# Shaping a minibinder against immunity protein Imm1

The target is immunity protein Imm1 from Nonomuraea, possibly a single domain of it: MSYDLYFTRRAPGESWAEKLETVDAFEVREPDPVAWSHVLAGAQELLGEVRVLAYPPDWDLEDDVTGISVHHWQGGWDVTIPYRTHGEEGRRMVRLLYQVAALVERASGFECFDPQLGLPISEVADPAASAGPYFDAVARRLGGGESAGAA

The starting design is an 84-residue helical minibinder: MLGSTSNELFEIVADADGLPEFGRAFEAASRDGSPESRAFIRATRKLLRFFAQDAPLFESLPPEARAFVEDLEERLERYLARAQ

The two are predicted to dock like this:
């Protein structure tokens, strides 16, 4: 299970509601190696050593410490983190995830949308407060099996 | 199946319900280069990383689900090696 962030470009004057209705996961675009190089450098600065995996036309980087990954495929982007933290650690991971997403926005010119919150990340004033509860809920669900098993 | 997110695929594995359909979808997607098939392969990879990072959760799976995940990891490794 993962907390996923999506990236897209909107036409001038296009609302998010209009864009989300017309998002085409099958649209093919050329990769952007300049944007990728900036994302990789920024990710190394934010996360430290990352693992790079290329299987054309897809490019990935992954941080084994946090589980954050950035995927660049068919000219698009996504950023994800697995649900494995909660509480204050979960909030720290959300803040870091949003920093990585903002890096991708700056490097690519794409806009990031948080589908769990239903908002572009630029409109999320306190991502830790808003998204953190999702991490707590998953931890309770998966850890609740542990509690039930103990009984 | 090809439109499934990683979170939806997690439910299939956790419940051990639909494993053959998942396996067939992975094999079909691994032979097809479409954007949808590639998105499915990525969703599968996210799922497998999730289990790899949470050994207690993986060990809590039904035996048939554990065997399926281990087999799928091998199939994904072959797919990635071939794609390079």
């Amino acid at each position: 299970m993962s907390y996923d962030l999506y990236f897209t470009r909107r036409a001038p004057g296009e609302s998010w509601a209009e864009k989300l209705e017309t998002v085409d996961a099958f649209e093919v675009r050329e990769p952007d190696p300049v944007a990728w190089s900036h994302v990789l450098a920024g990710a190394q600065e934010l996360l430290g050593e990352v693992r790079v995996l290329a299987y054309p036309p897809d490019w990935d980087l992954e941080d084994d410490v946090t589980g954050i990954s950035v995927h660049h495929w068919q000219g698009g982007w996504d950023v994800t983190i697995p649900y494995r933290t909660h509480g204050e650690e979960g909030r720290r991971m959300v803040r870091l995830l949003y920093q990585v997403a903002a890096l991708v926005e700056r490097a690519s010119g794409f806009e990031c949308f948080d589908p769990q919150l239903g908002l572009p990340i630029s409109e999320v004033a306190d991502p830790a407060a808003s998204a953190g509860p999702y991490f707590d809920a998953v931890a309770r669900r998966l850890g609740g099996g542990e509690s039930a098993g103990a009984a | 199946m090809l439109g499934s997110t990683s979170n939806e695929l997690f439910e299939i594995v956790a419940d051990a319900d639909g494993l053959p359909e998942f396996g067939r979808a992975f094999e079909a997607a691994s032979r097809d280069g479409s954007p949808e098939s590639r998105a499915f392969i990525r969703a599968t990879r996210k799922l497998l990383r999730f289990f790899a990072q949470d050994a207690p959760l993986f060990e809590s799976l039904p035996p048939e689900a554990r065997a399926f995940v281990e087999d799928l990891e091998e199939r994904l490794e072959r797919y990635l090696a071939r794609a390079q």

The site centres on the target's strands, which display acidic residues (Asp58, Asp60, Glu62, Asp78) and rings (Tyr55, His71, Trp73). The target's N-terminal Met1 and helical Arg141 and Leu142 form one flank. The binder's third helix lies across the strands, with its first helix at that flank.

All structures and outcomes here come from computation, not measurement. Each candidate carries mutations in the binder and is compared with the working design, the best so far.

## The third helix and the target's N-terminus

Would the Glu36 to Trp variant be preferred over the starting design for engaging the target?

Result: No, the starting design is predicted to bind far better. Glu36, in the third helix, rests against the target's Phe26. An aromatic partner might seem suitable, yet the Trp candidate cannot be placed reliably. Its bulk may be hard to accommodate.

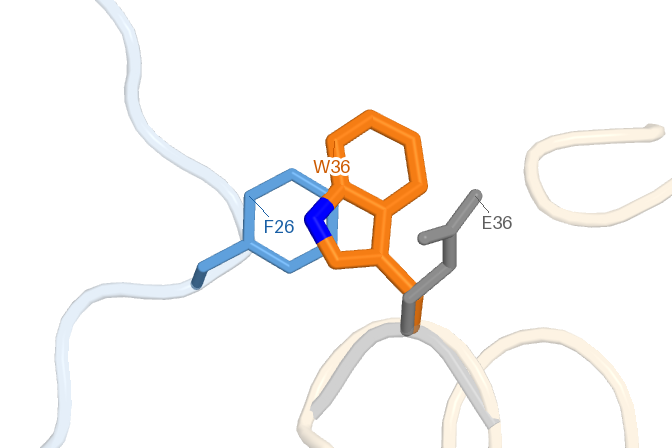
Glu36 to Trp, laid onto the earlier pose near Phe26, with the old side chain gray, the new one orange and target residues blue. Only one of the repeated predictions is pictured each time, with dashes for its possible hydrogen bonds; the description keeps to bonds found in a majority of the models.

True or false: the Lys46 to Asn variant would outperform the working design.

Result: False, it is predicted to underperform badly. Lys46 forms salt bridges with the target's Asp4 and Asp78 and lies against Thr80. Asn is shorter and uncharged, which probably explains why no dependable binding mode emerges.

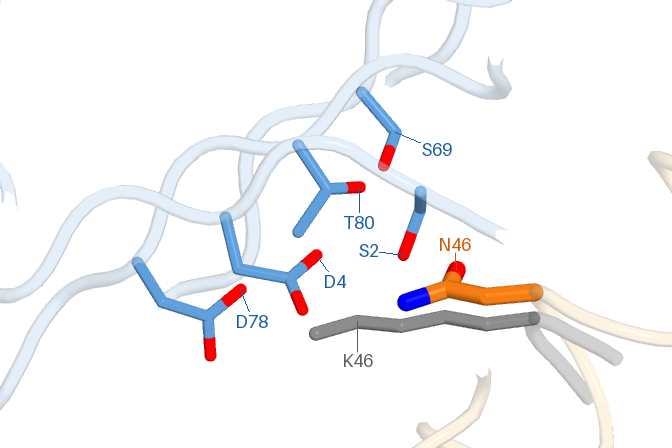
Lys46 to Asn, with the target's Asp4, Asp78 and Thr80.

Is Asn7 to Ser likely to hurt the interaction?

Result: Yes, the predicted damage is severe. From the first helix, Asn7 touches the target's Met1 and hydrogen-bonds to the backbone of Ser2. With Ser the arrangement becomes uncertain. It can form hydrogen bonds too, but may lack the reach.

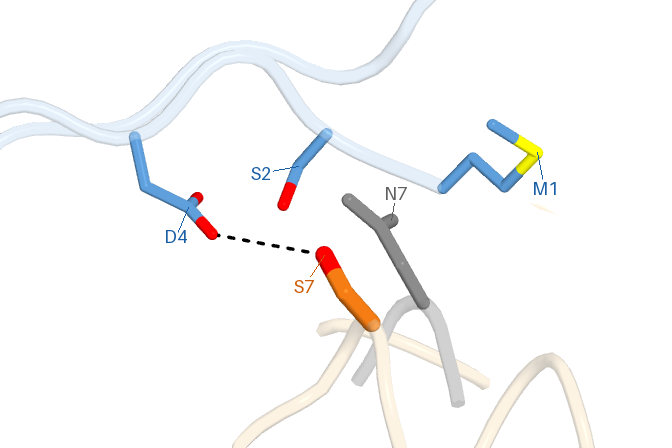
Asn7 to Ser, with the target's Met1, Ser2 and Asp4.

## The rim of the site

What verdict would you give Leu57 to Pro?

Result: Neutral; predicted binding is about flat. Leu57, in the fourth helix, meets the target's Leu142, whereas Pro makes no lasting contact. Binder contacts with the target's Met1 and Phe26 also slip, while the binder's Arg49 gains a hydrogen bond to the backbone of target Gly67. The leucine pairing appears dispensable, and the working design stays.

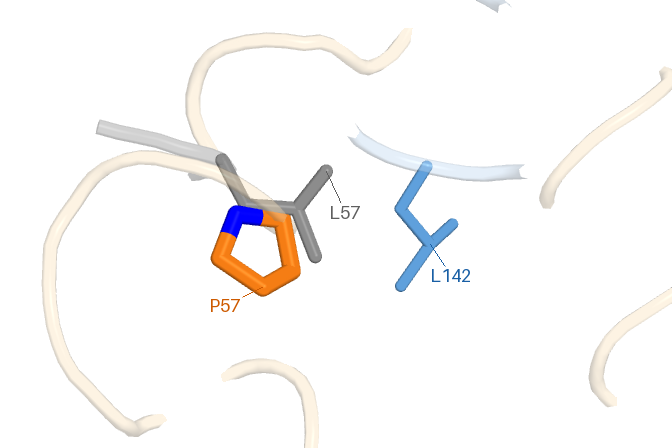
Leu57 to Pro, with the target's Leu142.

Is Glu36 to Lys a neutral change?

Result: Yes, it is predicted to be roughly neutral, and it is not kept. Lys gives up the contact with the target's Phe26 and finds no stable replacement. Tolerating a charge reversal suggests that this position contributes little, and that Trp introduced a problem of its own.

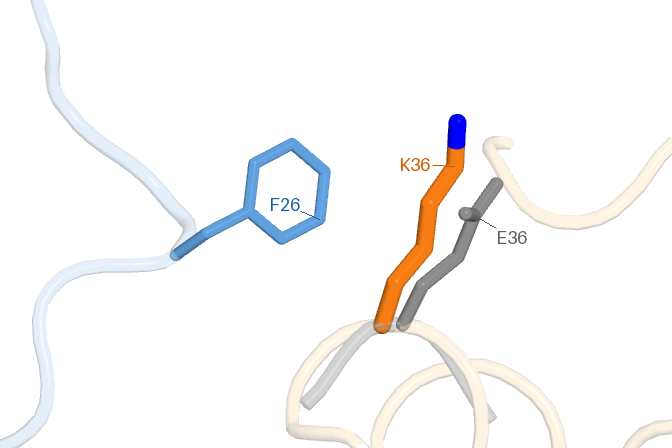
Glu36 to Lys, with the target's Phe26.

## The third helix over the acidic strands

Would the Arg49 to Tyr variant be preferred over the working design?

Result: No, the working design is expected to bind much better. Arg49 lies along the target's Glu62 and forms a salt bridge with it. Tyr offers a ring but no positive charge, probably a poor trade beside a carboxylate, and the candidate has no convincing placement.

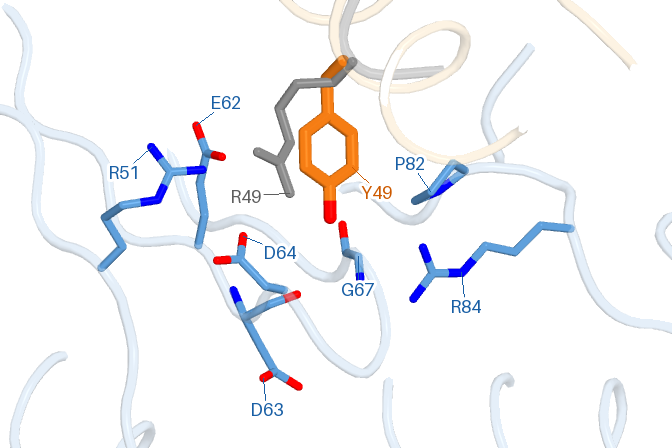
Arg49 to Tyr, laid onto the earlier pose, with the target's Arg51, Glu62, Asp63 and Asp64.

True or false: the Arg38 to Phe variant would outperform the working design.

Result: True, it is predicted to do so, and it becomes the working design. Arg38 touches the target's Pro57 and pairs with Asp58. Phe keeps the proline contact, a natural one for an aromatic ring. Meanwhile the binder's Arg45 picks up a salt bridge to Asp58, and its Arg42 moves against that residue, losing a hydrogen bond to the target's His71. Neighbours thus seem to cover for the missing charge.

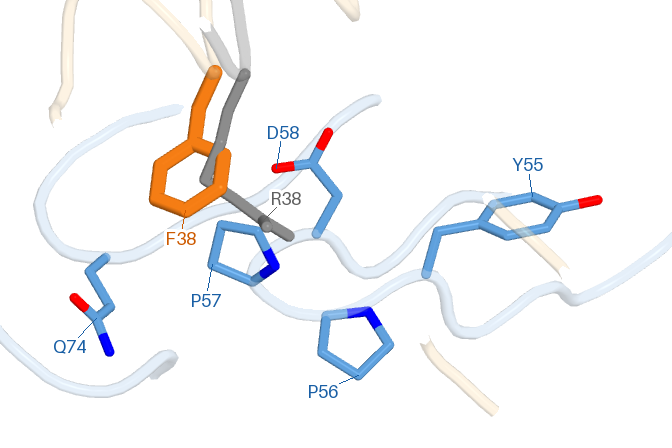
Arg38 to Phe, with the target's Tyr55, Pro56, Pro57 and Asp58.

Is Arg45 to Met likely to hurt the interaction?

Result: Yes, it is expected to hurt a great deal. Arg45 now bridges the target's Asp58 and Asp60 while leaning on Tyr55. Met is long and flexible too, but leaves the complex poorly defined, which points to the charge as the important feature.

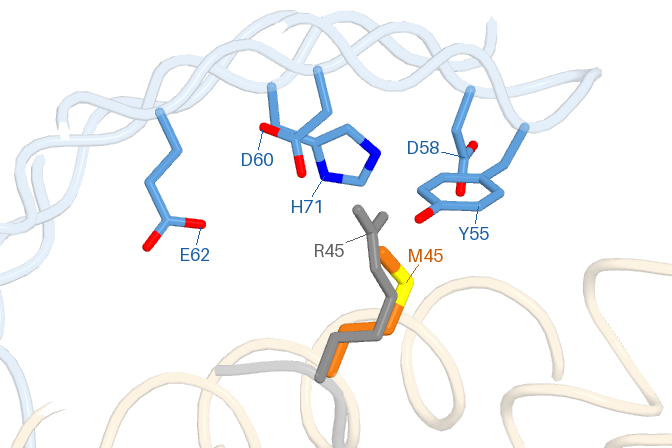
Arg45 to Met, with the target's Tyr55, Asp58, Asp60 and Glu62.

What verdict would you give Gln53 to Leu?

Result: Favourable; predicted binding goes up, and Leu53 joins Phe38 in the working design. Gln53 only grazes the target's Pro82 and Arg84. Leu settles against Arg84, plausibly using the nonpolar stretch of that side chain. The binder's Arg45 and Arg49 also gain hydrogen bonds to the target's Tyr55 and Asp63 backbone, respectively, although Arg49 comes close to the target's like-charged Arg51.

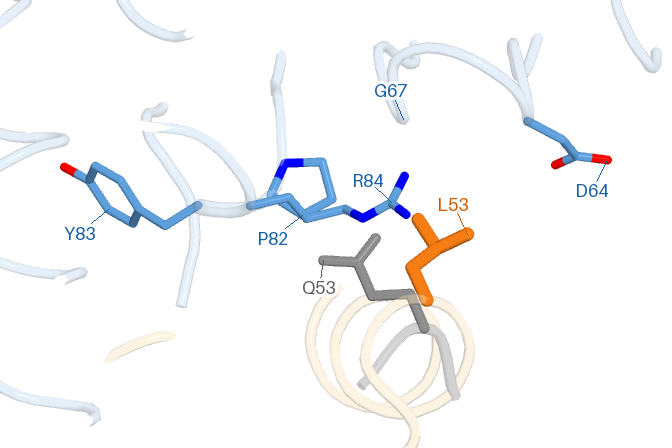
Gln53 to Leu, with the target's Asp64, Pro82 and Arg84.

## The Met1 flank and the centre of the sheet

Is Asn7 to Phe a neutral change?

Result: No, it is predicted to be highly detrimental. Phe might suit the target's Met1, but its ring cannot reproduce the hydrogen bond to the Ser2 backbone, and no trustworthy pose remains. With both a smaller and a larger residue faring poorly, the particular fit of Asn seems to matter.

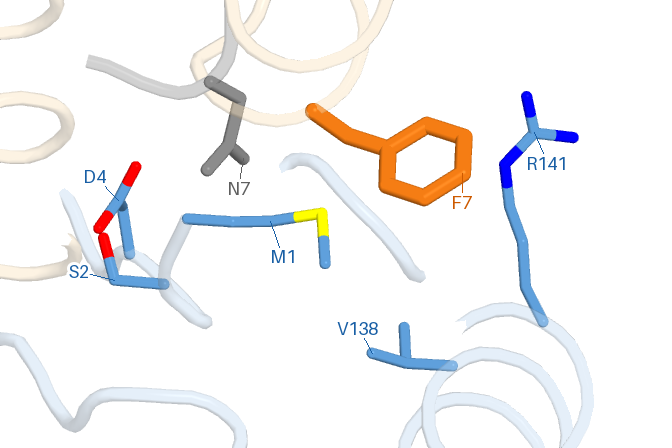
Asn7 to Phe, with the target's Met1, Ser2, Val138 and Arg141.

Would the Arg42 to Pro variant be preferred over the working design?

Result: No, the prediction strongly favours the working design. Arg42 pairs with the target's Asp58 and lies against His71 and Trp73. With Pro the placement is unresolved. It removes both charge and reach, and could also distort the third helix.

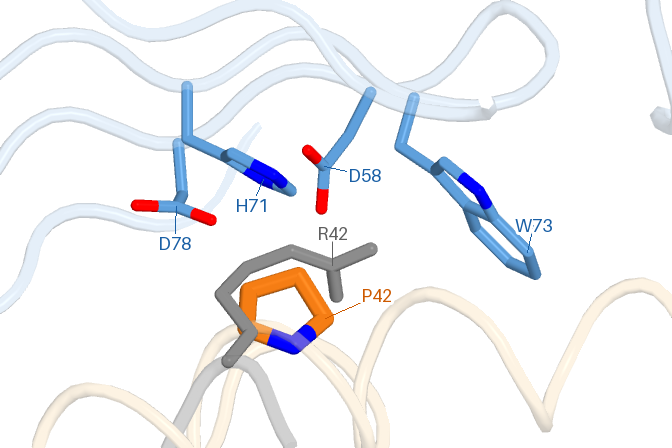
Arg42 to Pro, with the target's Asp58, His71, Trp73 and Asp78.

True or false: the Phe10 to Asp variant would outperform the working design.

Result: False, it is expected to fall far short. Phe10, in the first helix, nestles against the target's Met1 and Leu142. Asp puts a small charged group on this hydrophobic patch, a likely reason the candidate cannot be positioned with confidence.

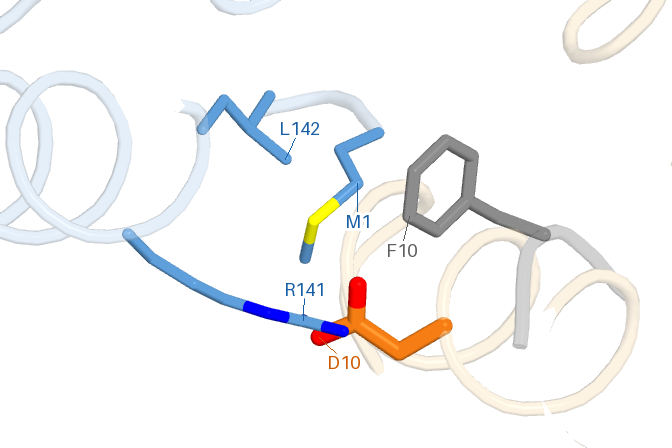
Phe10 to Asp, laid onto the earlier pose, with the target's Met1, Arg141 and Leu142.

Are Asn7 to Ile and Arg42 to Tyr, made together, likely to hurt the interaction?

Result: Yes, a large loss is predicted, with no reliable complex. Ile cannot make the side-chain hydrogen bond to the target's Ser2, and Tyr cannot make the salt bridge to Asp58. Either or both could be responsible.

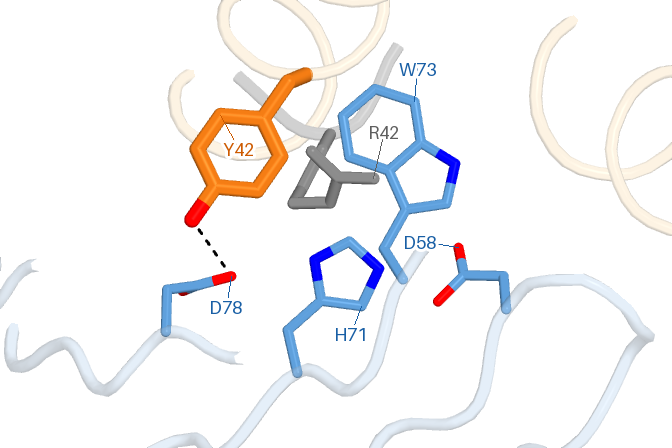
Arg42 to Tyr, with the target's Asp58, His71, Trp73 and Asp78.

What verdict would you give Arg42 to Val?

Result: Very unfavourable; predicted binding drops sharply, and the pose is again in doubt. Val lacks the backbone constraint of Pro, so a kink is unlikely to be the whole story. Every replacement tried here removes a long cation that reaches both the target's Asp58 and its nearby rings.

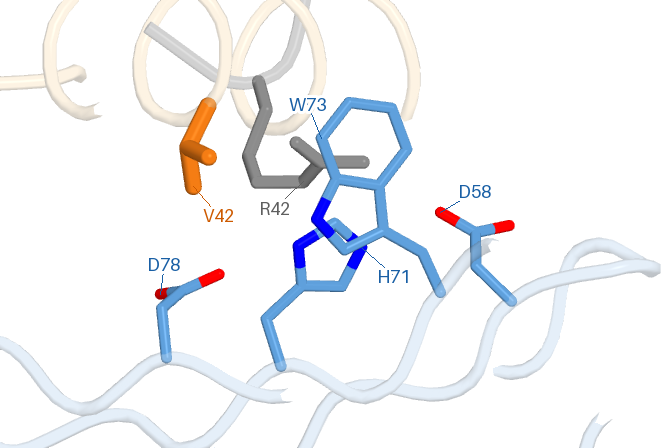
Arg42 to Val, with the target's Asp58, His71, Trp73 and Asp78.

## The first and fifth helices and their surroundings

Is Asn7 to Trp together with Ala83 to Val a neutral change?

Result: No, the pair is predicted to be strongly detrimental. Trp7 touches the target's Met1, Val138 and Arg141 but loses the backbone hydrogen bond to Ser2. In the fifth helix, Ala83 rests on the target's Tyr55, whereas Val only brushes Pro56. The binder shifts, its Ser6 releases the target's Ser2, and its Arg42 trades the target's Asp58 for Asp78. The two mutations cannot be separated, but a broader contact need not mean a better fit.

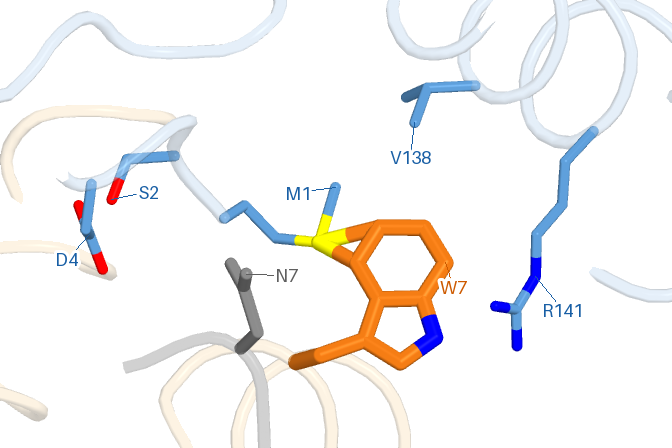
Asn7 to Trp, with the target's Met1, Ser2, Val138 and Arg141.

Would the Glu11 to Gln variant be preferred over the working design?

Result: No, the working design is predicted to bind better. Glu11 forms a salt bridge with the target's Arg141, and Gln reduces this to a hydrogen bond. Since their shapes are so similar, the charge probably makes the difference.

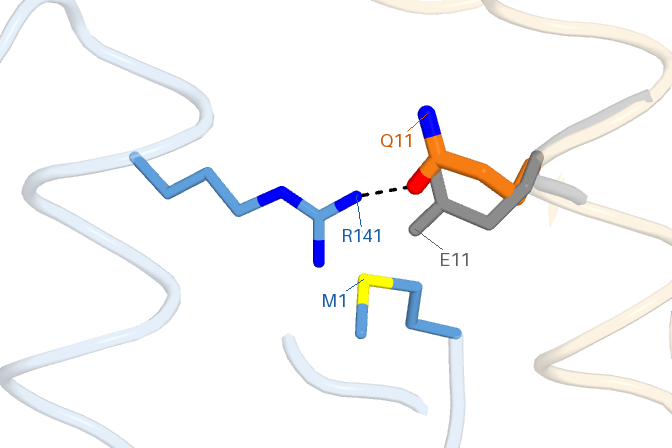
Glu11 to Gln, with the target's Met1 and Arg141.

True or false: a candidate with both Phe50 to Glu and Leu80 to Ile would outperform the working design.

Result: True, it is predicted to bind better, and both mutations are kept. Phe50, in the third helix, touches the target's Met1, Pro82 and Tyr83. Glu retains the first two and adds a hydrogen bond to the Met1 backbone. Ile80, like Leu, lies against the target's Tyr55. The binder's Tyr79 now joins it there, its Leu53 reaches the target's Asp64, and its Arg45 loses the hydrogen bond to Tyr55. Neither mutation is tested alone, so the gain belongs to the pair.

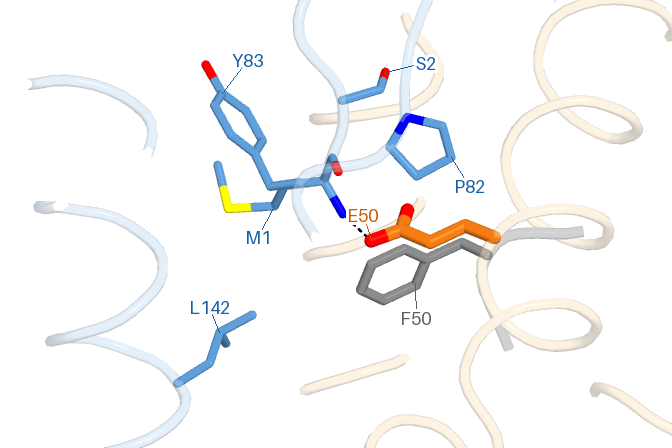
Phe50 to Glu, with the target's Met1, Pro82 and Tyr83.

## The whole interface

The best design overall carries Arg38 to Phe, Phe50 to Glu, Gln53 to Leu and Leu80 to Ile. It has a confidently modelled interface and is predicted to bind far better than the starting design: MLGSTSNELFEIVADADGLPEFGRAFEAASRDGSPESFAFIRATRKLLREFALDAPLFESLPPEARAFVEDLEERLERYIARAQ

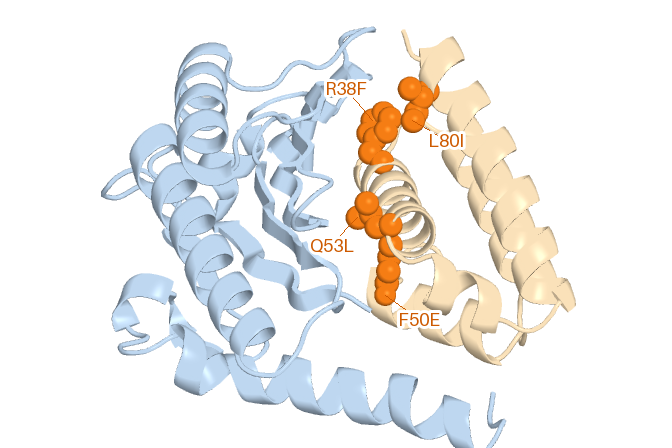
The final complex, with the target pale blue, the binder pale orange and side chains that differ from the start as orange spheres.

What does this target want from a binder? The predictions favour long, positive side chains over its acidic strands: the binder's Arg42 for Asp58, Arg45 for Asp60 and Glu62, Lys46 for Asp78, and Arg49 for Glu62 and Asp64. On the flank, they favour Asn7 for the target's Ser2 backbone, hydrophobic Phe10 for Met1 and Leu142, and negative Glu11 for Arg141.

Around this core, they favour nonpolar packing, with the binder's Phe38 on Pro57 and Leu53 on Arg84. Glu50 and Ile80 are supported only together. Binder positions 36 and 57 seem to contribute little.

The predictions argue against neutralising the central cations or Glu11, replacing Asn7, putting an acid at position 10, or introducing Trp at position 36.